A nanobody against BapB

A serine at the start of a helix, a small polar residue beside a run of leucine and isoleucine side chains, marked this site on BapB, a protein from the Burkholderiaceae. The binder was a nanobody (VHH) of 124 residues. All structures and outcomes described here were computed, and none came from an assay.

Target sequence: MQVDKTPDDTAAIEPARKLIAQLLCMPEARVSADQRLLDELAMDSLEILELSIKLEERWGITLDETILPRLETVRDVAVLIGQYM

Starting nanobody: QVQLVESGGGLVQAGGSLTLSCVASGRTRSIGVMGWFRQAPGKEREFVAAISSLGGSINYADSVKGRFTISRDDAKNTVYLQMNSLKPEETAVYYCAASPFFFGLSNEGLYRYWGQGTQVTVSS

Computed backbone of the complex, before any changes:
Amino acid sequence: MQVDKTPDDTAAIEPARKLIAQLLCMPEARVSADQRLLDELAMDSLEILELSIKLEERWGITLDETILPRLETVRDVAVLIGQYM
Amino acid sequence: QVQLVESGGGLVQAGGSLTLSCVASGRTRSIGVMGWFRQAPGKEREFVAAISSLGGSINYADSVKGRFTISRDDAKNTVYLQMNSLKPEETAVYYCAASPFFFGLSNEGLYRYWGQGTQVTVSS
């Protein structure tokens, strides 16, 4: 039985992909939900900082040490965004 | 894709001083924070000190404040730990570690990259 009807990562995948693509100066089509931020998209520490700033600007999200370890993929960012939509 | 190599460990008398170095190589743009942890025999690894590459934020464990100084040389991707007034209980393997994040300087769980460690022995 799948988890139904949750506010989920699906609604926020497009915003997350668009944000990350903009930060990395690449087409949105090259950013998929399953890509890892550090290992596959090669985000550097300044790009991660800029991501945190944009998340705060757009959705009021503050990244802290309890959230940071959980953000491995684009989908993880989308899940986080979905919680604040 | 980040490698960390520690150096400067060795034997020193109590009350003496020692400087540890850690050189980062590889994708060093992935490094937001560099720091030092230590593990004494039979104990859990514990935080010692860390420094951020942005803004120069520094954090020290309470047990070393005033005696240890962390600094960095950005051009060499190197972090230094100057240890003064060393005590025998500070005998441990000292590990350099690096985190891609700029928060949680003392949070071991955020450090993605680890060196092999360097032995520091403080004799009485």

Residues were numbered sequentially along each chain, without an antibody numbering scheme. The serine, target Ser45, formed hydrogen bonds with the backbone of binder Arg29 in CDR1, the first binding loop, while binder Arg27 bonded to the backbone of target Ala42. The third loop, CDR3, laid Pro100, Phe101, Phe102, Phe103 and Leu110 across a largely nonpolar target surface made of Leu38, Leu46, Ile48, Leu49, Leu68 and Pro69, with acidic residues at its rim. Each step mutated the parent sequence, meaning the best design up to that point, and was judged against it.

Step 1. With tyrosine in place of Phe101 in CDR3, the predicted affinity class was improved. The new ring lay against target Ile48 and Leu68, as the old one had, and binder Phe103 gained contact with target Glu65. Tyrosine preserves the aromatic surface that suits these aliphatic side chains, but its hydroxyl had no evident partner, so the gain may have come from a subtle reseating of the loop. Tyr101 entered the parent sequence.

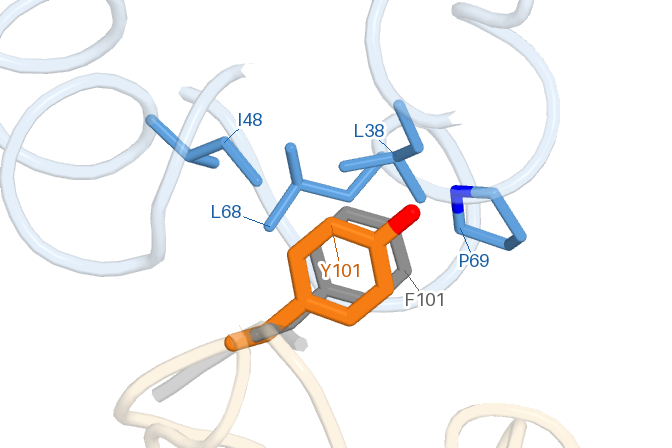
Tyrosine in place of Phe101 near target Leu38, Ile48, Leu68 and Pro69, with the old side chain gray, the new one orange and target residues blue. These views use one predicted model apiece and draw its polar contacts as dashes; some don't hold up in repeat predictions, and the text doesn't count them.

Step 2. The variant with serine in place of Pro100 and methionine in place of Gly104, both in CDR3, was predicted to lose much of its affinity. Pro100 had rested on target Leu38 and Gly104 had grazed target Glu65, but the variant could not be placed reliably on the target. Losing the rigid proline or the compact glycine could have disturbed the loop, and their effects could not be separated. Both mutations were discarded.

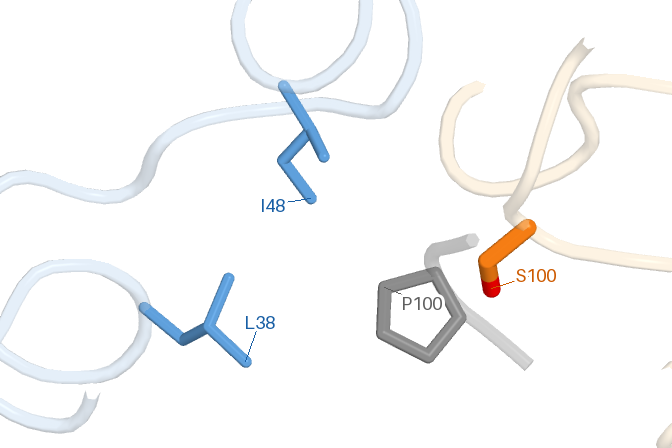
Serine in place of Pro100, shown with target Leu38 and Ile48.

Step 3. With arginine in place of Gly104, the nanobody behaved in the model as a compromised binder. Although the glycine had been close to target Glu65, the arginine formed no lasting contact with the target. Binder Phe103 also lost target Asp64 and Glu65, and binder Asn107 lost Glu65. A side chain here probably displaced the loop from the acidic rim, despite the complementary charge. Gly104 stayed.

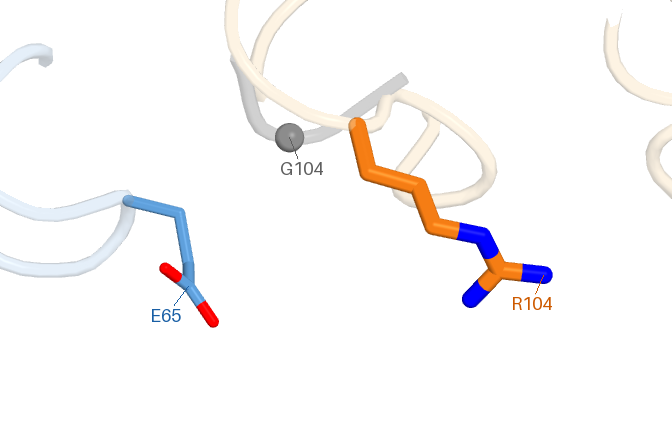
Arginine in place of Gly104, shown with target Glu65.

Step 4. Lysine in place of Leu54, in CDR2, was entered as an impaired binder by prediction. The leucine had only brushed target Leu46 and Leu49, whereas the lysine lay against Leu46 alone. That closer contact brought no benefit, perhaps because a charged group is poorly suited to a leucine surface. The parent sequence was retained.

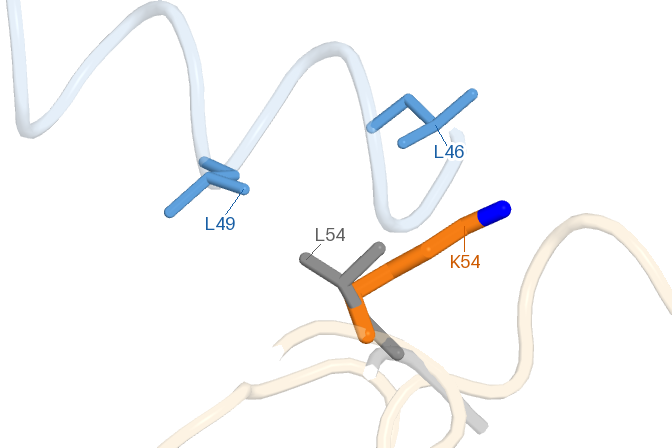
Lysine in place of Leu54, shown with target Leu46 and Leu49.

Step 5. The computed verdict on alanine in place of Tyr101 was greatly reduced binding. The tyrosine had spanned target Ile48 and Leu68, and without it no dependable pose emerged. A methyl group presumably left most of that hydrophobic surface uncovered. Tyr101 was kept.

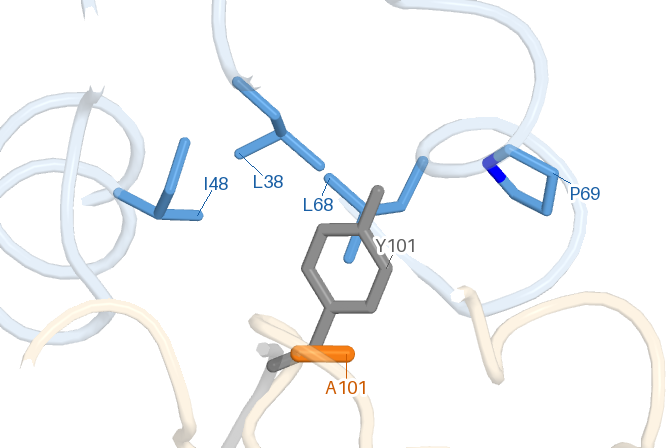
Alanine in place of Tyr101, shown with target Leu38, Ile48, Leu68 and Pro69.

Step 6. For tyrosine in place of Arg29, in CDR1, the predicted affinity class was severely compromised. The arginine had bonded to target Ser45 through its backbone, which tyrosine shares, so those bonds did not explain why the variant found no settled position. The arginine side chain may have shaped the loop or complemented the charge of nearby target Asp44. The mutation was dropped.

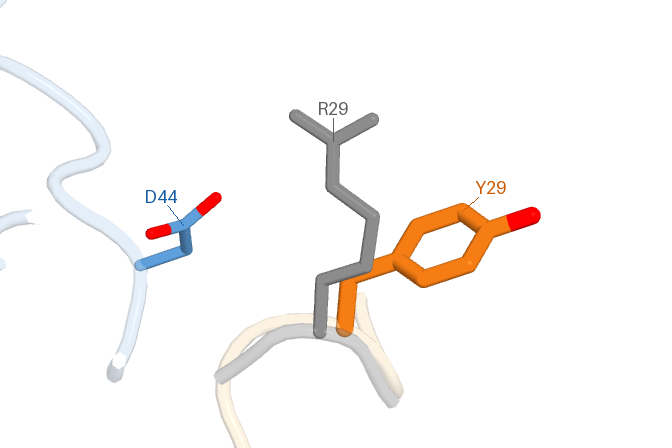
Tyrosine in place of Arg29, shown with target Asp44.

Step 7. The variant with methionine in place of Tyr101 was expected to lose affinity heavily. The contacts with target Ile48 and Leu68 gave way to an uncertain pose. Methionine is long and nonpolar, so hydrophobicity alone seemed insufficient, and the broad, rigid ring probably mattered. The parent sequence stood.

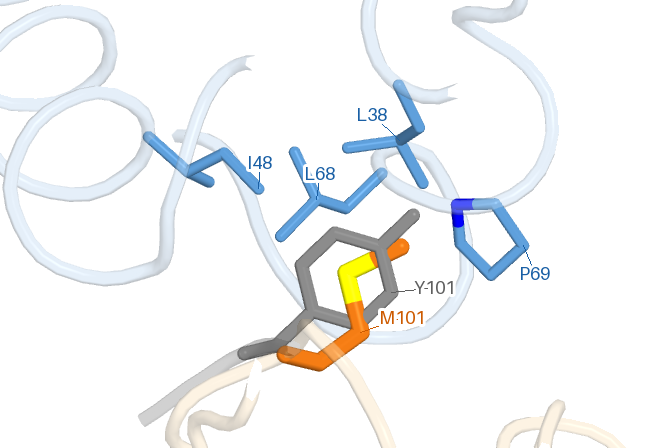
Methionine in place of Tyr101, shown with target Leu38, Ile48, Leu68 and Pro69.

Step 8. Proline in place of Tyr101 gave a badly compromised binder in the model. No credible complex replaced the one in which tyrosine met target Ile48 and Leu68. Proline's small ring folds back onto the backbone and probably could not cover the same surface, and it may also have strained the loop beside binder Pro100. It was not adopted.

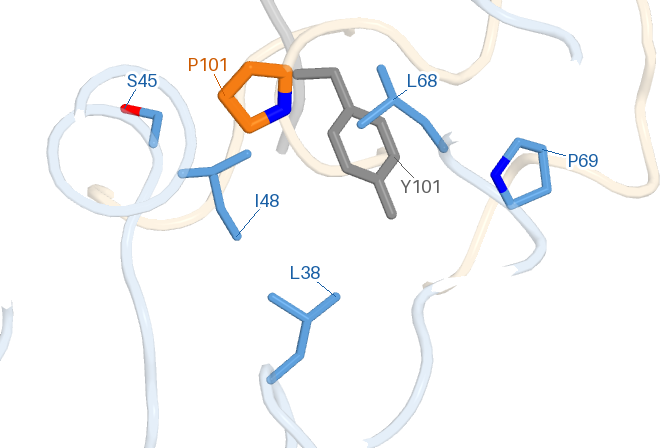
Proline in place of Tyr101, shown with target Leu38, Ser45, Ile48, Leu68 and Pro69.

Step 9. Tyrosine in place of Phe103, in CDR3, was entered as a roughly equivalent binder by prediction. The phenylalanine had lain against target Asp64, Glu65 and Leu68. The tyrosine kept Leu68 and exchanged the acidic neighbours for a hydrogen bond to target Ser52. The new bond apparently did no more than offset the lost packing, and the parent sequence kept Phe103.

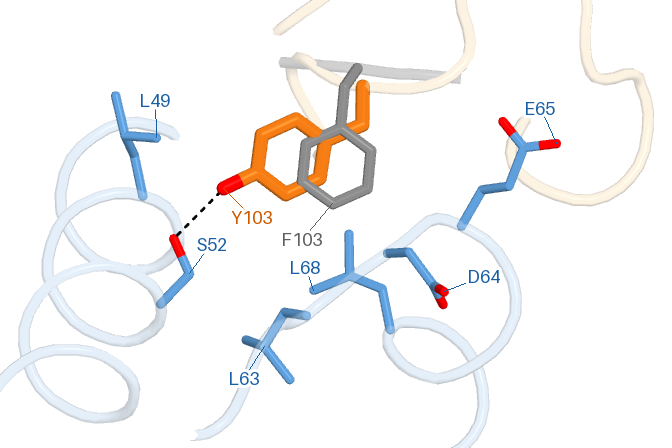
Tyrosine in place of Phe103, shown with target Leu49, Ser52, Asp64, Glu65 and Leu68.

Step 10. The computed verdict on isoleucine in place of Phe103, together with alanine in place of Gly109, was improved binding. Ile103 kept the contacts with target Asp64, Glu65 and Leu68, while position 109, also in CDR3, stayed clear of the target. Binder Phe102 shifted from target Ser45 and Leu46 toward Ile48, Ser52 and Leu68. A smaller neighbour may have given it room, or alanine may have steadied the loop, but neither mutation was tested alone. Both joined the parent sequence.

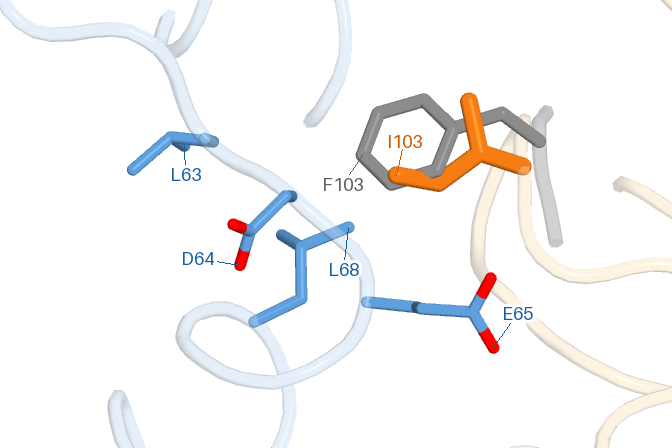
Isoleucine in place of Phe103, shown with target Leu63, Asp64, Glu65 and Leu68.

Step 11. With arginine in place of Gly32, in CDR1, the predicted affinity class was severely compromised. The glycine had made glancing contact with target Ser45, and the variant had no well-defined pose. A long side chain probably could not fit where the loop approached the start of the helix. Gly32 remained.

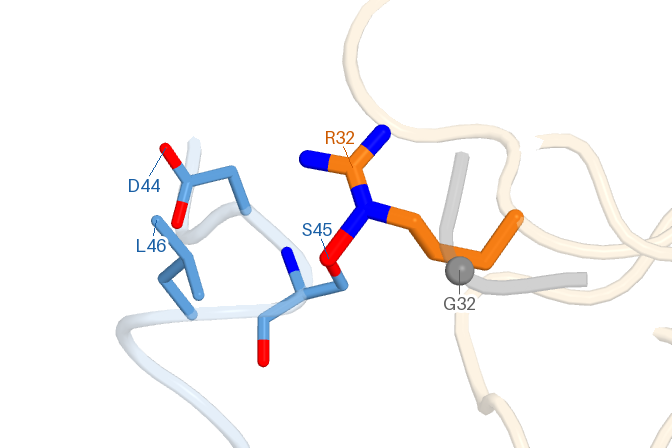
Arginine in place of Gly32, shown with target Asp44, Ser45 and Leu46.

Step 12. The variant with asparagine in place of Phe102, in CDR3, was predicted to keep about the affinity of the parent sequence. The ring had touched target Ile48, Leu49, Ser52 and Leu68, whereas asparagine merely skimmed Leu49. The contacts did not explain this tolerance, which suggested that the ring contributed less than its extensive packing implied. The mutation was not carried forward.

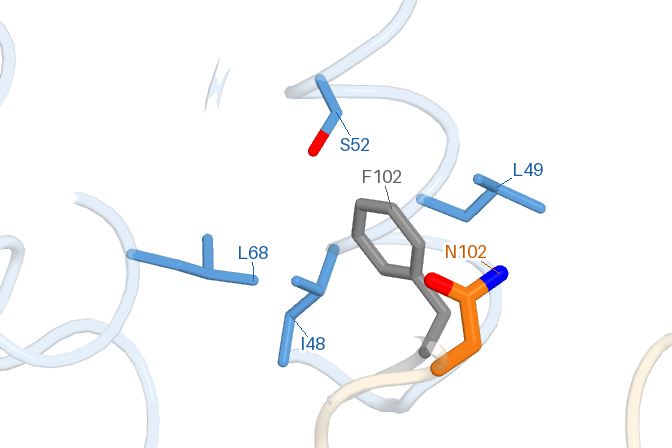
Asparagine in place of Phe102, shown with target Ile48, Leu49, Ser52 and Leu68.

Step 13. With leucine in place of Phe102, the nanobody behaved in the model much like the parent sequence. Leucine kept target Leu49 and reached Ser45, giving up Ile48, Ser52 and Leu68. Binder Arg29 lost its backbone-to-backbone bond with Ser45, and the backbone of binder Ile31 also let go of that serine. Position 102 thus appeared to accept quite different side chains, and phenylalanine stayed.

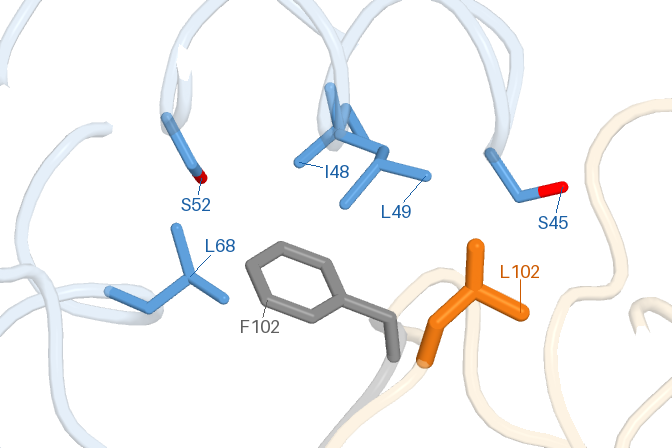
Leucine in place of Phe102, shown with target Ser45, Ile48, Leu49, Ser52 and Leu68.

Step 14. Tyrosine in place of Leu105, in CDR3, was entered as an improved binder by prediction. Neither side chain held any consistent contact with the target. Elsewhere, binder Arg112 gained a salt bridge to target Glu72, and binder Phe102 returned to target Ser45 and Leu46, leaving Ile48, Ser52 and Leu68. The benefit was probably indirect, arising from the way the loop was supported. Tyr105 became part of the parent sequence.

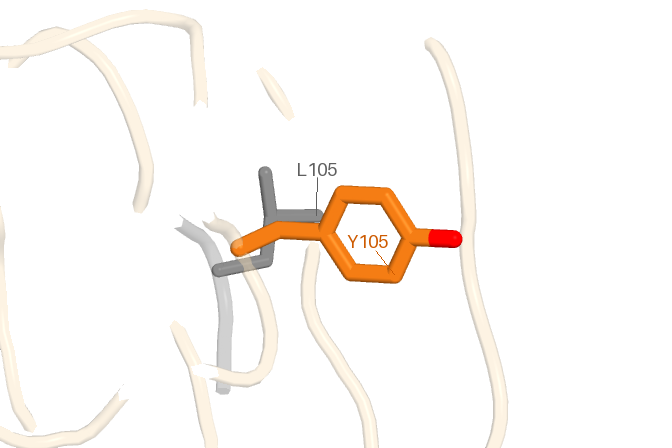
Tyrosine in place of Leu105, with no target residue near enough to draw.

Step 15. The computed verdict on leucine in place of Gly32 was greatly reduced binding. Like glycine, leucine only grazed target Ser45, but binder Ile31 lost its backbone bond to that residue and binder Phe102 left Ser45 and Leu46. New contacts of binder Pro100, Phe102 and Leu110 with target Ile48, Ser52 and Leu68, respectively, did not compensate. Taken with the arginine result, this pointed to bulk as the likely problem, and Gly32 was kept.

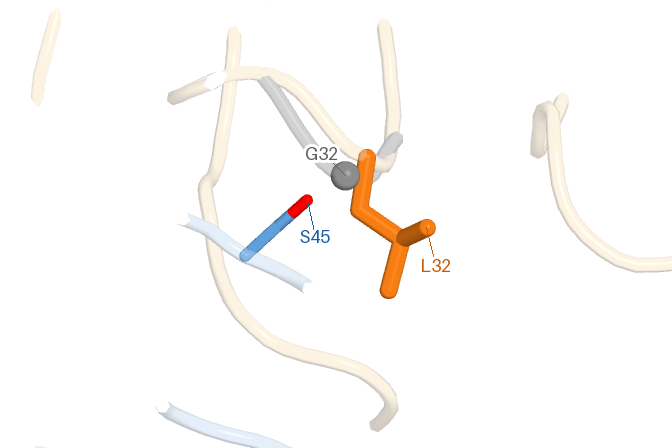
Leucine in place of Gly32, shown with target Ser45.

Step 16. For glutamine in place of Arg29, combined with leucine in place of Tyr101, the predicted affinity class was severely compromised. The parent residues had engaged target Ser45 and the Ile48–Leu68 surface, respectively, and the variant could not be positioned with any certainty. Both positions had already proved sensitive, so either mutation might have been responsible. Neither was retained.

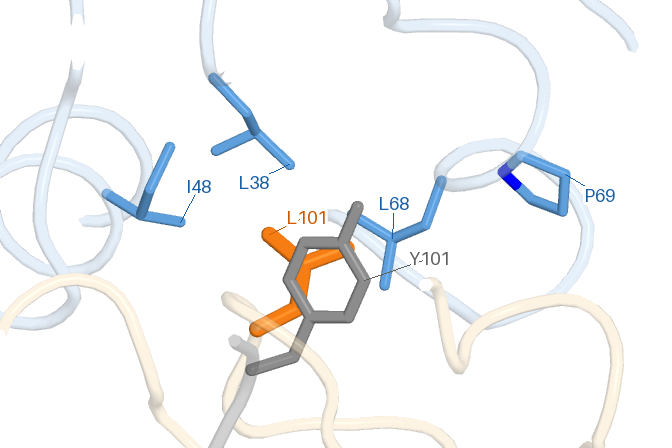
Leucine in place of Tyr101, shown with target Leu38, Ile48, Leu68 and Pro69.

Step 17. The variant with glycine in place of Ser30, in CDR1, was expected to hold roughly the same affinity. Serine had lightly touched target Ser45, and glycine lightly touched both Asp44 and Ser45. The hydroxyl at position 30 seemed dispensable, as might be expected where a loop binds mainly through its backbone. The parent sequence was unchanged.

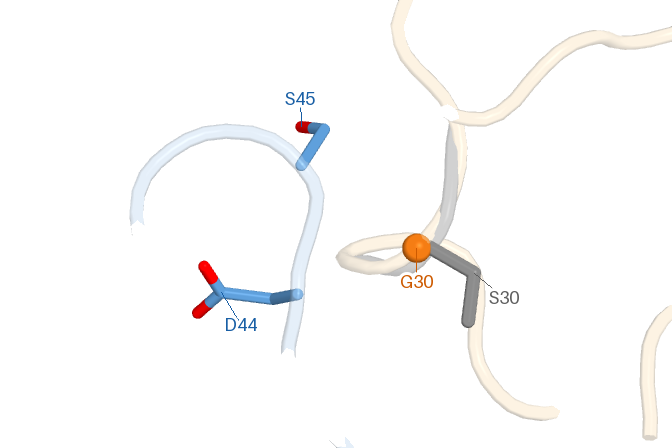
Glycine in place of Ser30, shown with target Asp44 and Ser45.

Step 18. Tyrosine in place of Pro100 gave a badly compromised binder in the model. It still met target Leu38, but binder Arg29 lost its backbone bonds to target Ser45, and binder Arg112 switched its salt bridge from target Glu72 to Asp39. The larger residue apparently shifted the binder on the site. Proline's compact, fixed shape may have mattered more than the Leu38 contact itself, and Pro100 stayed.

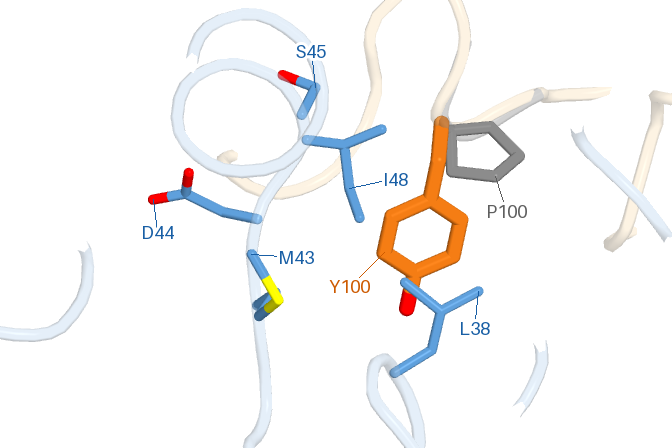
Tyrosine in place of Pro100, shown with target Leu38, Met43, Asp44, Ser45 and Ile48.

Step 19. Glycine in place of Leu54 was entered as an impaired binder by prediction. The faint contact with target Leu46 and Leu49 disappeared. Since lysine had also fared worse, an uncharged, nonpolar side chain seemed useful even at this margin of the interface. The mutation was set aside.

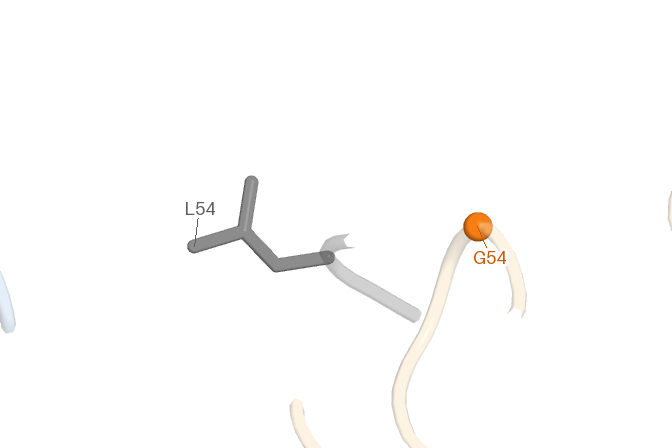
Glycine in place of Leu54, with the old binder overlaid on the new pose and no target residue near enough to draw.

The best design was the product of step 14, carrying Tyr101, Ile103, Tyr105 and Ala109, all in CDR3. It was predicted to bind far better than the starting nanobody, although confidence in its modelled interface was only moderate.

Final nanobody: QVQLVESGGGLVQAGGSLTLSCVASGRTRSIGVMGWFRQAPGKEREFVAAISSLGGSINYADSVKGRFTISRDDAKNTVYLQMNSLKPEETAVYYCAASPYFIGYSNEALYRYWGQGTQVTVSS

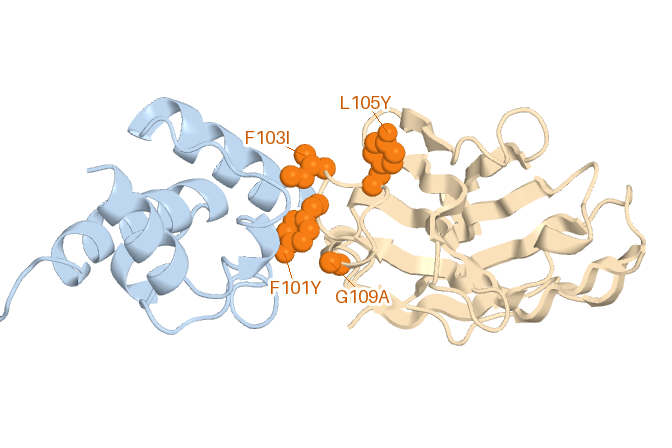
The whole final complex, with the target pale blue, the binder pale orange and the side chains that differ from the start as orange spheres.

The predictions favored an aromatic ring at binder position 101, tyrosine above phenylalanine, across target Ile48 and Leu68, with proline at 100 against target Leu38. They also favored a CDR1 whose backbone, at Arg29 and Ile31, lay close against target Ser45, with arginine retained at 29 and glycine at 32. Along the acidic rim, the best model set binder Ile103 against target Asp64, Glu65 and Leu68, Asn107 and Leu110 against Glu65, and Arg112 in a salt bridge with Glu72. Isoleucine at 103 was favored in company with alanine at 109, as were glycine at 104, tyrosine at 105 away from the target, and leucine at 54 beside target Leu46 and Leu49. Positions 30 and 102 tolerated the replacements tried. The changes to avoid, by these predictions, were a nonaromatic residue at 101, bulk at 32, 100 or 104, tyrosine at 29, and a charged or absent side chain at 54.